User: The target is a lipoyl-binding domain-containing protein from unclassified Candidatus Omnitrophota, possibly just one domain of it: MEVEVRVPDFEDVEKVTVSYWHFKEGDQVEEGKDLVEVATEKAVFNIPAPCSGILKTQVVKEGETIRPSEVIAVIQRQ

The starting design is this antibody Fv: VH: QVQLVQSGSEVKKPGASVTVSCKASGYDFLYHFMHWVRQAPGQGLEWIGWIYPQVGMINYGQKFEDRVSMTRETSISTAYMELRSLRSDDTAVYYCLTYLKRGGSDYRYWGQGTLVTVSS VL: DIQMTQSPSTLSASVGDRVTITCRASQTVGKSVAWYQQKPGKAPNILIYKASNLTNGVPARFSGGGSGTEFTLTISGLQPDDFATYYCQQSENFKWTFGQGTKVEIK

Co-folded model of the target and the binder:
Amino acid sequence: MEVEVRVPDFEDVEKVTVSYWHFKEGDQVEEGKDLVEVATEKAVFNIPAPCSGILKTQVVKEGETIRPSEVIAVIQRQ
Amino acid sequence: QVQLVQSGSEVKKPGASVTVSCKASGYDFLYHFMHWVRQAPGQGLEWIGWIYPQVGMINYGQKFEDRVSMTRETSISTAYMELRSLRSDDTAVYYCLTYLKRGGSDYRYWGQGTLVTVSS
Amino acid sequence: DIQMTQSPSTLSASVGDRVTITCRASQTVGKSVAWYQQKPGKAPNILIYKASNLTNGVPARFSGGGSGTEFTLTISGLQPDDFATYYCQQSENFKWTFGQGTKVEIK
Repeated sequence: MEVEVRVPDFEDVEKVTVSYWHFKEGDQVEEGKDLVEVATEKAVFNIPAPCSGILKTQVVKEGETIRPSEVIAVIQRQ
Repeated sequence: QVQLVQSGSEVKKPGASVTVSCKASGYDFLYHFMHWVRQAPGQGLEWIGWIYPQVGMINYGQKFEDRVSMTRETSISTAYMELRSLRSDDTAVYYCLTYLKRGGSDYRYWGQGTLVTVSS
Repeated sequence: DIQMTQSPSTLSASVGDRVTITCRASQTVGKSVAWYQQKPGKAPNILIYKASNLTNGVPARFSGGGSGTEFTLTISGLQPDDFATYYCQQSENFKWTFGQGTKVEIK
């Protein structure tokens, strides 16, 4: 029922910064839509939602850092 | 153990498309990049792109952006690479590979390769 | 795209020799360089990651060095199993680029 969204395991990256959340906790999200924008020192990536459901948890707030492979969001699948 | 098993060889005519599959086992398919690399006969290695399977995020080499599509079917741990508008110089062995960190070391695991031959 | 230029393209050597292969990047790639060995008919095998880290199980006679734009792979005491083609590869910009390869042949 719950799906963990993880930061991609970017090669040779120690951390990424959350630059922008496209949704907030409690929002309905759709599979494939951009969920959160993350930035490395060299590039910006949007992480899409892996499934449709309710965005239950934003683990990291805008401006905060997180490491590759760590959980960044939890989606409650409908 | 980590294993990547690719689909069989293909013979295509110019202008056609080809799809190569790569079935993964022995690790968590969703959370590791799958890269595609090709090698023309007697030539060096050429990177095509990667896909991150959980969410389907892609990044393609500039040379291939208009002709390549990378997808996956997560329920069967399988990645796919489609190359469209084939030309004779697309004749190559196509590899999938994944990158893992284990025990303080980085590993690359390669599929066995798929020969795609494009001839008129 | 970041270009990776290997030298030499072909290298003739004898068992026991020390050989060095050089790779130059068109712009800084930090330490984001890997080295691979490939034998005919086989997929490449990684030897070195992050410029100088030996992948587990790779013989200690292999070593890597460099940072920024210039990188080396050194084989100390060449063995019969080491006659192969070697490639460098950068990953700094989230896109990979391979060098053109260096074939190490028996003299």

How does it sit on the target?

Reply: All structures and binding effects here are computed predictions rather than measurements. Numbering is sequential along each chain, and binder positions are marked VH or VL.

VH CDR-H1 and CDR-H2 cover the target's stretch from E4 to F10, along with its F45, I47, P48 and P50. VL F94 nestles among target F10, V13, T40, A43 and F45. Polar contacts lie alongside: VH R108 forms a salt bridge with target E11, VL S91 and S32 hydrogen-bond to target E11 and D12 respectively, and VL E92 pairs with target K42.

User: VH Y99, in CDR-H3, rests against target E11. Should VH Y99R be avoided?

Reply: Not necessarily; it's predicted to be neutral. The arginine touches E11 without forming a salt bridge, while VH D106 comes close to that like-charged glutamate. The added positive charge seems to buy little, and the starting design remains the running best.

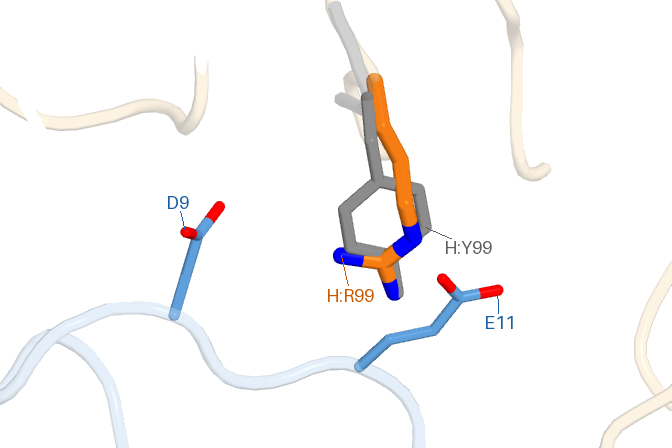
VH Y99R beside target D9 and E11, with the old side chain gray, the new one orange and target residues blue. Only one of the repeated predictions is pictured each time, with dashes for its possible hydrogen bonds; a bond that most other predictions lack is treated as absent in the text.

User: VH Y52, in CDR-H2, lies against target P8, and VH Y99 against E11. How's binding affected by VH Y52W/Y99L?

Reply: It isn't, really, in the prediction. The tryptophan keeps P8 and reaches target I47, and the leucine still meets E11. VH H32 gains a hydrogen bond to target D9, but VH M57 loses P8 and I47. Gains and losses may cancel, and neither replacement is kept.

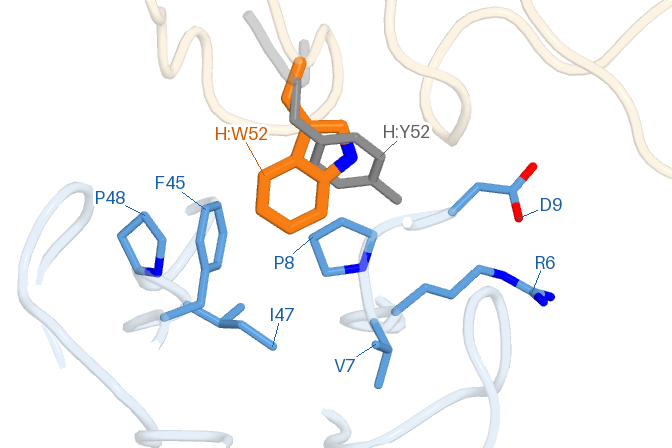
VH Y52W with target residues including P8 and I47.

User: VH M57, in CDR-H2, touches target P8, F45 and I47, while VL E92, in CDR-L3, has its salt bridge with target K42. What happens to binding if we go with VH M57L plus VL E92Q?

Reply: It's predicted to improve, and this variant becomes the running best. The leucine stays on F45, and the glutamine touches K42 without the salt bridge. VH Q54 gains a hydrogen bond to the backbone of target R6, and VL F94 reaches K42. Leucine, less flexible than methionine, may suit this hydrophobic patch, but neither replacement can be credited alone.

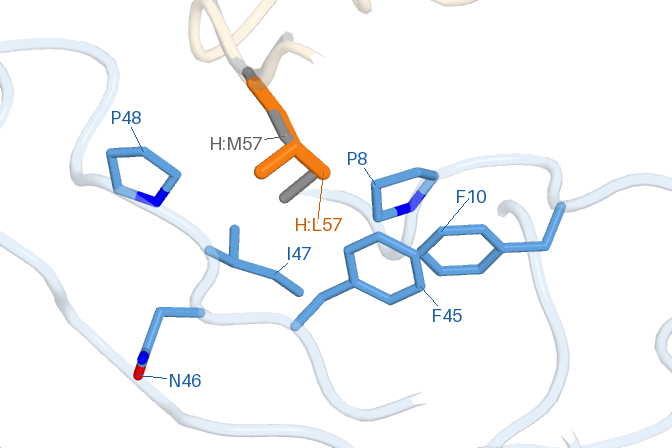
VH M57L with target residues including P8, F45 and I47.

User: VL K31, in CDR-L1, has no steady contact with the target. Does VL K31T strengthen or weaken the complex?

Reply: It's expected to do neither. The threonine makes no steady contact either, which probably explains the indifference, although VH Y99 loses its contacts with target E11. The lysine stays.

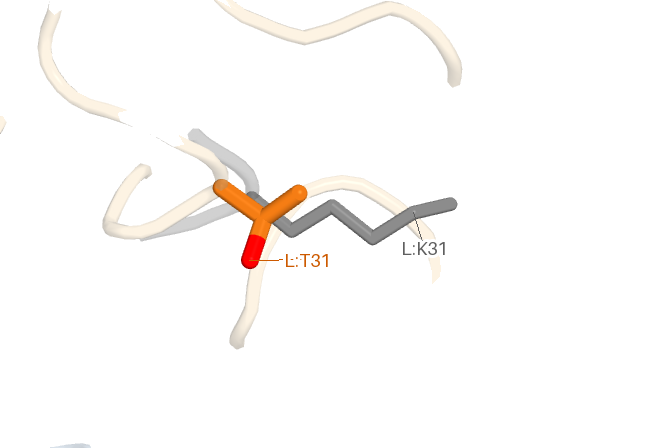
VL K31T, with no target residue close enough to be drawn.

User: In the running best, VH Y99 touches target E11 and hydrogen-bonds to the backbone of D9 and E11. Should VH Y99T be avoided?

Reply: No, it boosts predicted binding and joins the running best. The threonine has no steady target contact. Elsewhere, VH W50 gains target F10 and VL Q92 hydrogen-bonds to target K42, while VL W96 loses its hydrogen bond to E11. Removing the ring may let neighbors settle differently, but the contacts don't clearly explain the gain.

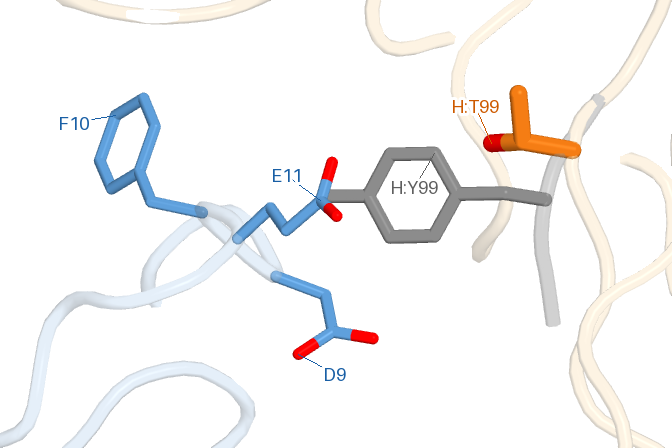
VH Y99T near target D9, F10 and E11.

User: VH Y31, in CDR-H1, leans on target R6, and VH Y52 on P8 and D9. How's binding affected by VH Y31G/Y52F?

Reply: Hardly at all, by the prediction. The glycine only grazes D9, the phenylalanine keeps P8, and VH Q54 now lies against R6. That may compensate for the missing ring at VH 31, while the hydroxyl at VH 52 seems dispensable in this setting. Both tyrosines stay.

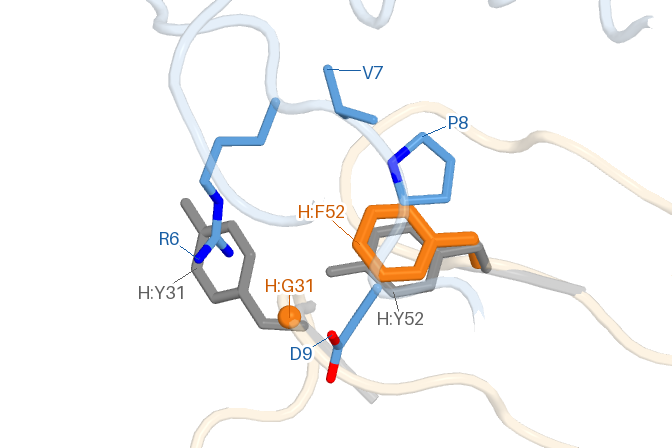
VH Y31G/Y52F along target R6, V7, P8 and D9.

User: VH F33, in CDR-H1, contacts target D9 and F10, and VH L57 contacts F10, F45 and P48. What happens to binding if we go with VH F33R/L57R?

Reply: Predicted binding gets much weaker, and the pair is dropped. The Fv can't be placed reliably on the target, so there are no new contacts to describe. Burying charged side chains against a largely hydrophobic surface is probably costly, though either arginine could be responsible.

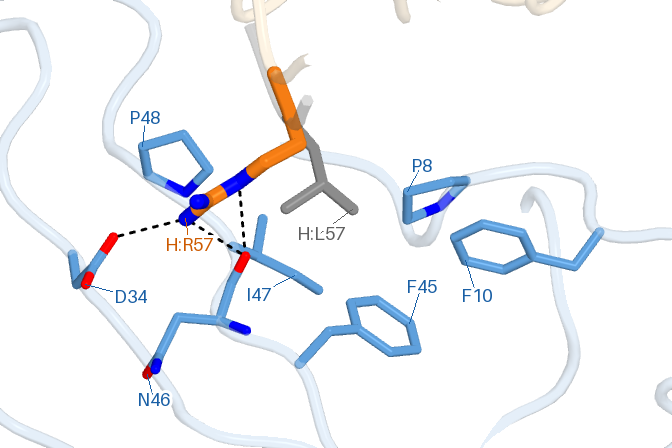
VH L57R with target residues including F10, F45 and P48.

User: VH Y31 still rests on target R6. Does VH Y31A strengthen or weaken the complex?

Reply: Neither, in the model. Like the glycine, the alanine just brushes target D9, and VH Q54 again takes up contact with R6. This single replacement suggests the ring isn't essential, but it isn't carried forward.

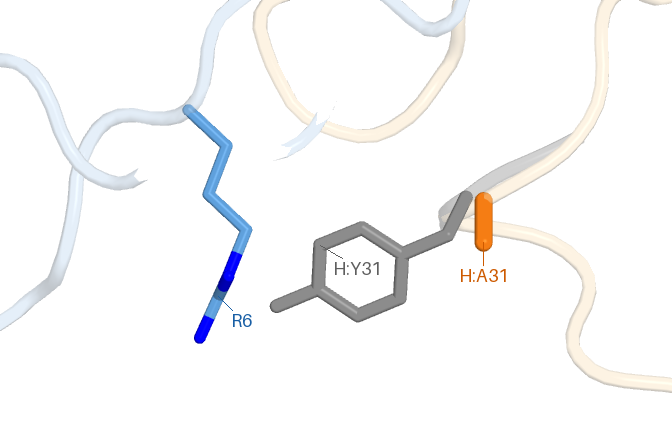
VH Y31A near target R6.

User: VH F33 sits against target D9 and F10. Should VH F33I be avoided?

Reply: No, it's predicted to boost binding, making this the running best. The isoleucine touches P8 as well as D9 and F10, and its backbone hydrogen-bonds to D9. New hydrogen bonds also link VH H32 to D9, VH Y52 to the target R6 backbone, and VL S91 to target D12, though VL K50 loses a salt bridge with D12. A smaller, branched hydrophobic side chain plausibly lets CDR-H1 fit the target loop more closely.

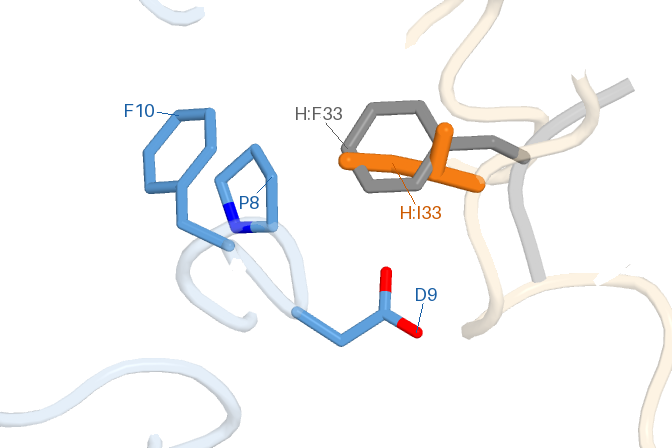
VH F33I against target P8, D9 and F10.

User: VH Y31 touches target R6, and VL S32, in CDR-L1, touches target D12. How's binding affected by VH Y31K plus VL S32Q?

Reply: Very negatively, the prediction says, so neither is kept. The lysine puts a positive charge next to R6, and the glutamine still touches D12. Hydrogen bonds disappear between VH Y52 and R6, VL S91 and D12, and VL W96 and target E11. Repulsion is a likely contributor, but the bulkier glutamine could also be disturbing its neighbors.

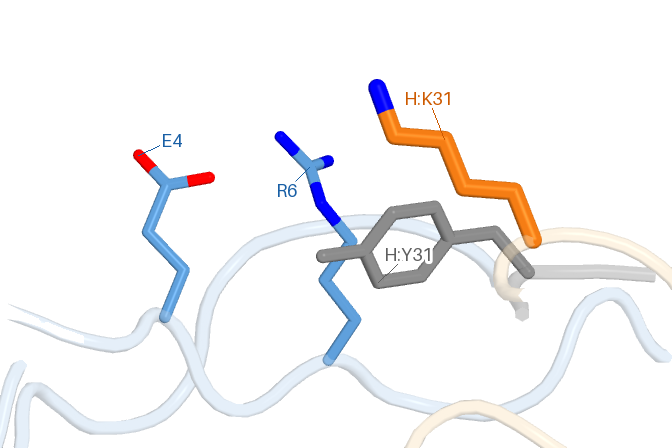
VH Y31K near target E4 and R6.

User: VH T99 now only skims target D9 and E11, and VL Q92 skims target K42. What happens to binding if we go with VH T99K plus VL Q92D?

Reply: Nothing really; the computed binding is roughly unchanged. The lysine lies against E11 without a salt bridge. The aspartate does form one with K42, while VL N93 loses its contact there. Exposed charge pairs often gain little because water competes for them, which may apply here. The running best stands.

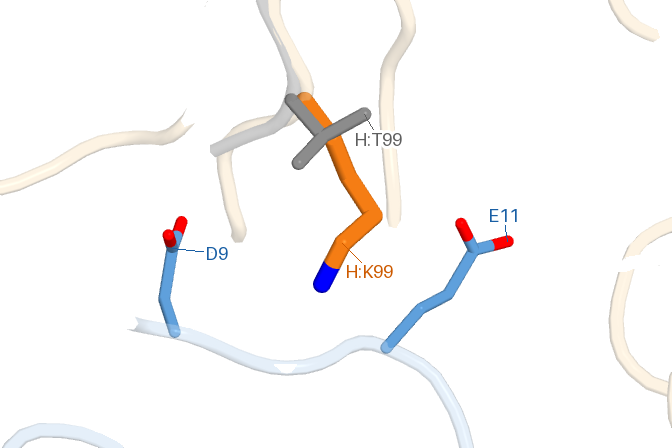
VH T99K near target D9 and E11.

User: VH I33 contacts target P8, D9 and F10, with a backbone hydrogen bond to D9. Does VH I33P strengthen or weaken the complex?

Reply: It's predicted to weaken it greatly, so isoleucine stays. The proline keeps only F10. VH Y31 gains a backbone hydrogen bond with D9, but VH W50 and L57 lose target F45, and VH V55 loses target I47. Proline has no backbone NH to donate and restricts the loop's shape, which probably unsettles CDR-H2 as well.

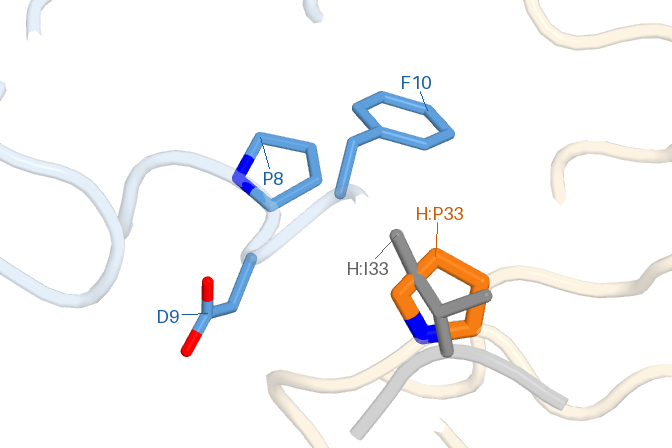
VH I33P with target P8, D9 and F10.

User: VH Y52 lies against target V7 and P8 and hydrogen-bonds to the R6 backbone. Should VH Y52L be avoided?

Reply: Yes, predicted binding drops sharply, and tyrosine stays. The leucine retains only P8, and VH I33 loses P8 and D9. VH K101 gains contacts, including a salt bridge with target D9, without making up the loss. Since tryptophan and phenylalanine are tolerated in the earlier paired variants, the likely need is a flat aromatic ring against the proline.

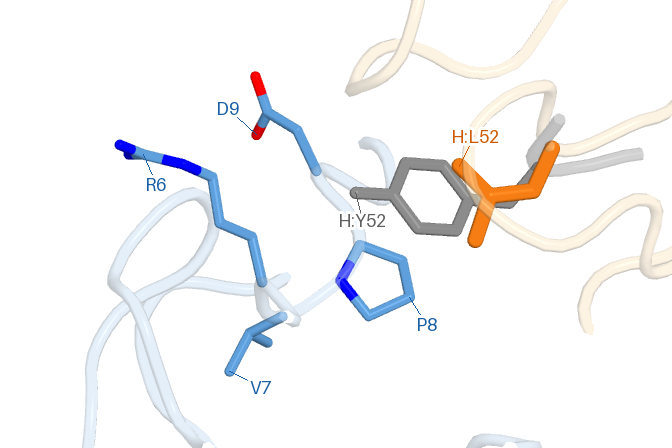
VH Y52L beside target R6, V7, P8 and D9.

User: VH V55, in CDR-H2, touches target I47, P48 and P50. VL S91, in CDR-L3, hydrogen-bonds to target E11 and D12. How's binding affected by VH V55W plus VL S91R?

Reply: Negatively, and by a large predicted margin. The tryptophan spreads across target R6, V7, P8, I47 and P48 and hydrogen-bonds to the R6 backbone. The arginine forms salt bridges with E11 and D12. Yet VH W50 loses target F45, and VL W96 loses its hydrogen bond to E11. Either large side chain may crowd the interface despite those attractive contacts, and neither is kept.

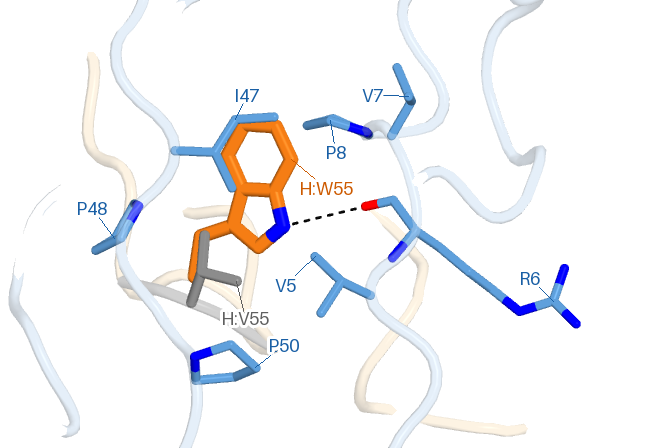
VH V55W with target residues including R6, P8, I47 and P48.

User: VH T99 makes only glancing contact with target D9 and E11. What happens to binding if we go with VH T99N?

Reply: It's expected to stay about the same. The asparagine touches those residues just as lightly, and VH H32 gains some packing against D9. One small polar side chain seems to stand in for another, and threonine is retained.

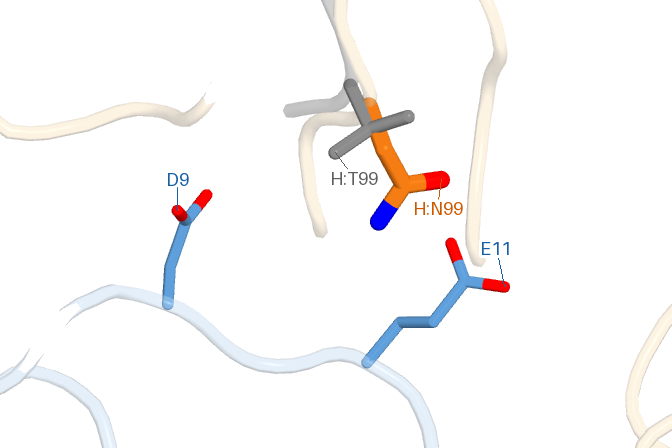
VH T99N near target D9 and E11.

User: VH Y31 lies against target R6. Does VH Y31R strengthen or weaken the complex?

Reply: It weakens it in the prediction, so tyrosine stays. The arginine still touches R6, bringing like charges together. With alanine tolerated and the lysine-containing variant also faring poorly, repulsion is a better explanation than loss of the ring.

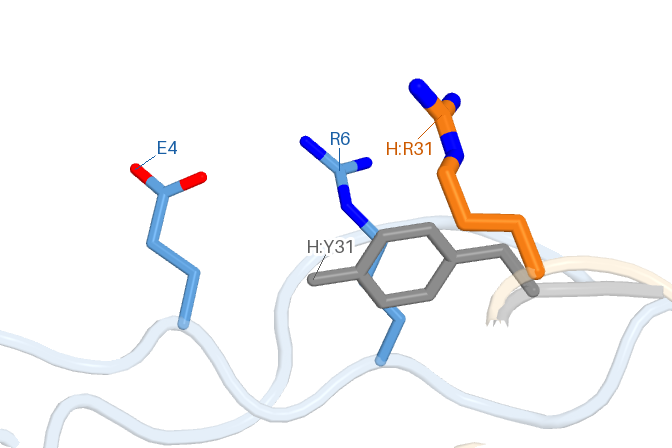
VH Y31R near target E4 and R6.

User: VL K50, in CDR-L2, just grazes target E11 and D12. Should VL K50H be avoided?

Reply: Not necessarily; it's modelled as neutral. The histidine hydrogen-bonds to D12, but trading a positive charge near these acids for that bond may be an even exchange. It isn't carried forward.

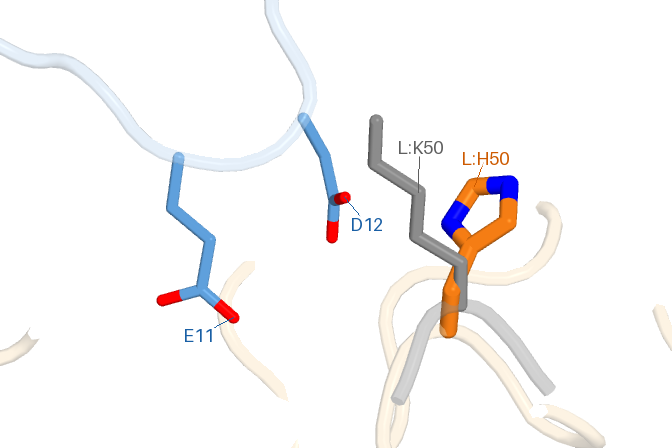
VL K50H near target E11 and D12.

User: Which design is best overall?

Reply: The one carrying VH F33I/M57L/Y99T and VL E92Q, with far better predicted binding than the start and a confidently modelled interface: VH: QVQLVQSGSEVKKPGASVTVSCKASGYDFLYHIMHWVRQAPGQGLEWIGWIYPQVGLINYGQKFEDRVSMTRETSISTAYMELRSLRSDDTAVYYCLTTLKRGGSDYRYWGQGTLVTVSS VL: DIQMTQSPSTLSASVGDRVTITCRASQTVGKSVAWYQQKPGKAPNILIYKASNLTNGVPARFSGGGSGTEFTLTISGLQPDDFATYYCQQSQNFKWTFGQGTKVEIK

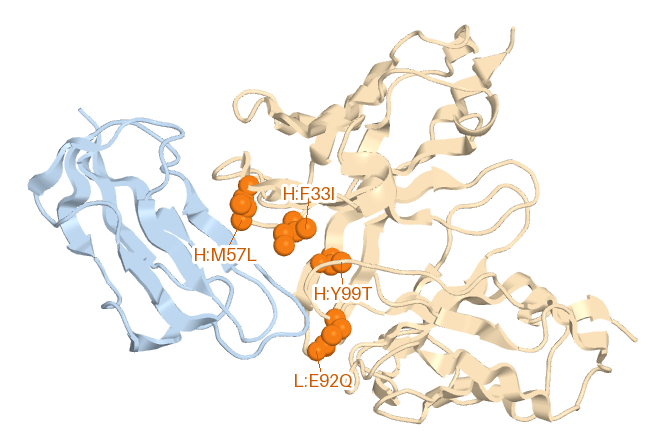
The whole final complex, with the target pale blue, the binder pale orange and side chains that differ from the start as orange spheres.

User: What does this target want from a binder?

Reply: The predictions favor a close hydrophobic fit around target P8, F10, F45, I47 and P48. That means isoleucine at VH 33, with its backbone free to bond to target D9, an aromatic ring at VH 52, and modest aliphatic side chains like VH V55 and L57. VH W50 and VL F94 also cover this surface, though neither is varied.

Target E11 and D12 are met by VH R108, VL S91 and VL W96, and the target's E4 and R6 backbone by VH Q54. Threonine is favored over tyrosine at VH 99, although that position tolerates other polar side chains. A salt bridge from VL 92 to target K42 appears optional.

The predictions argue against positive charge at VH 31, proline at VH 33 and leucine at VH 52. They also disfavor arginines together at VH 33 and 57, and the bulky pairing of VH V55W with VL S91R. Added contacts don't reliably improve predicted binding when the existing fit is disturbed.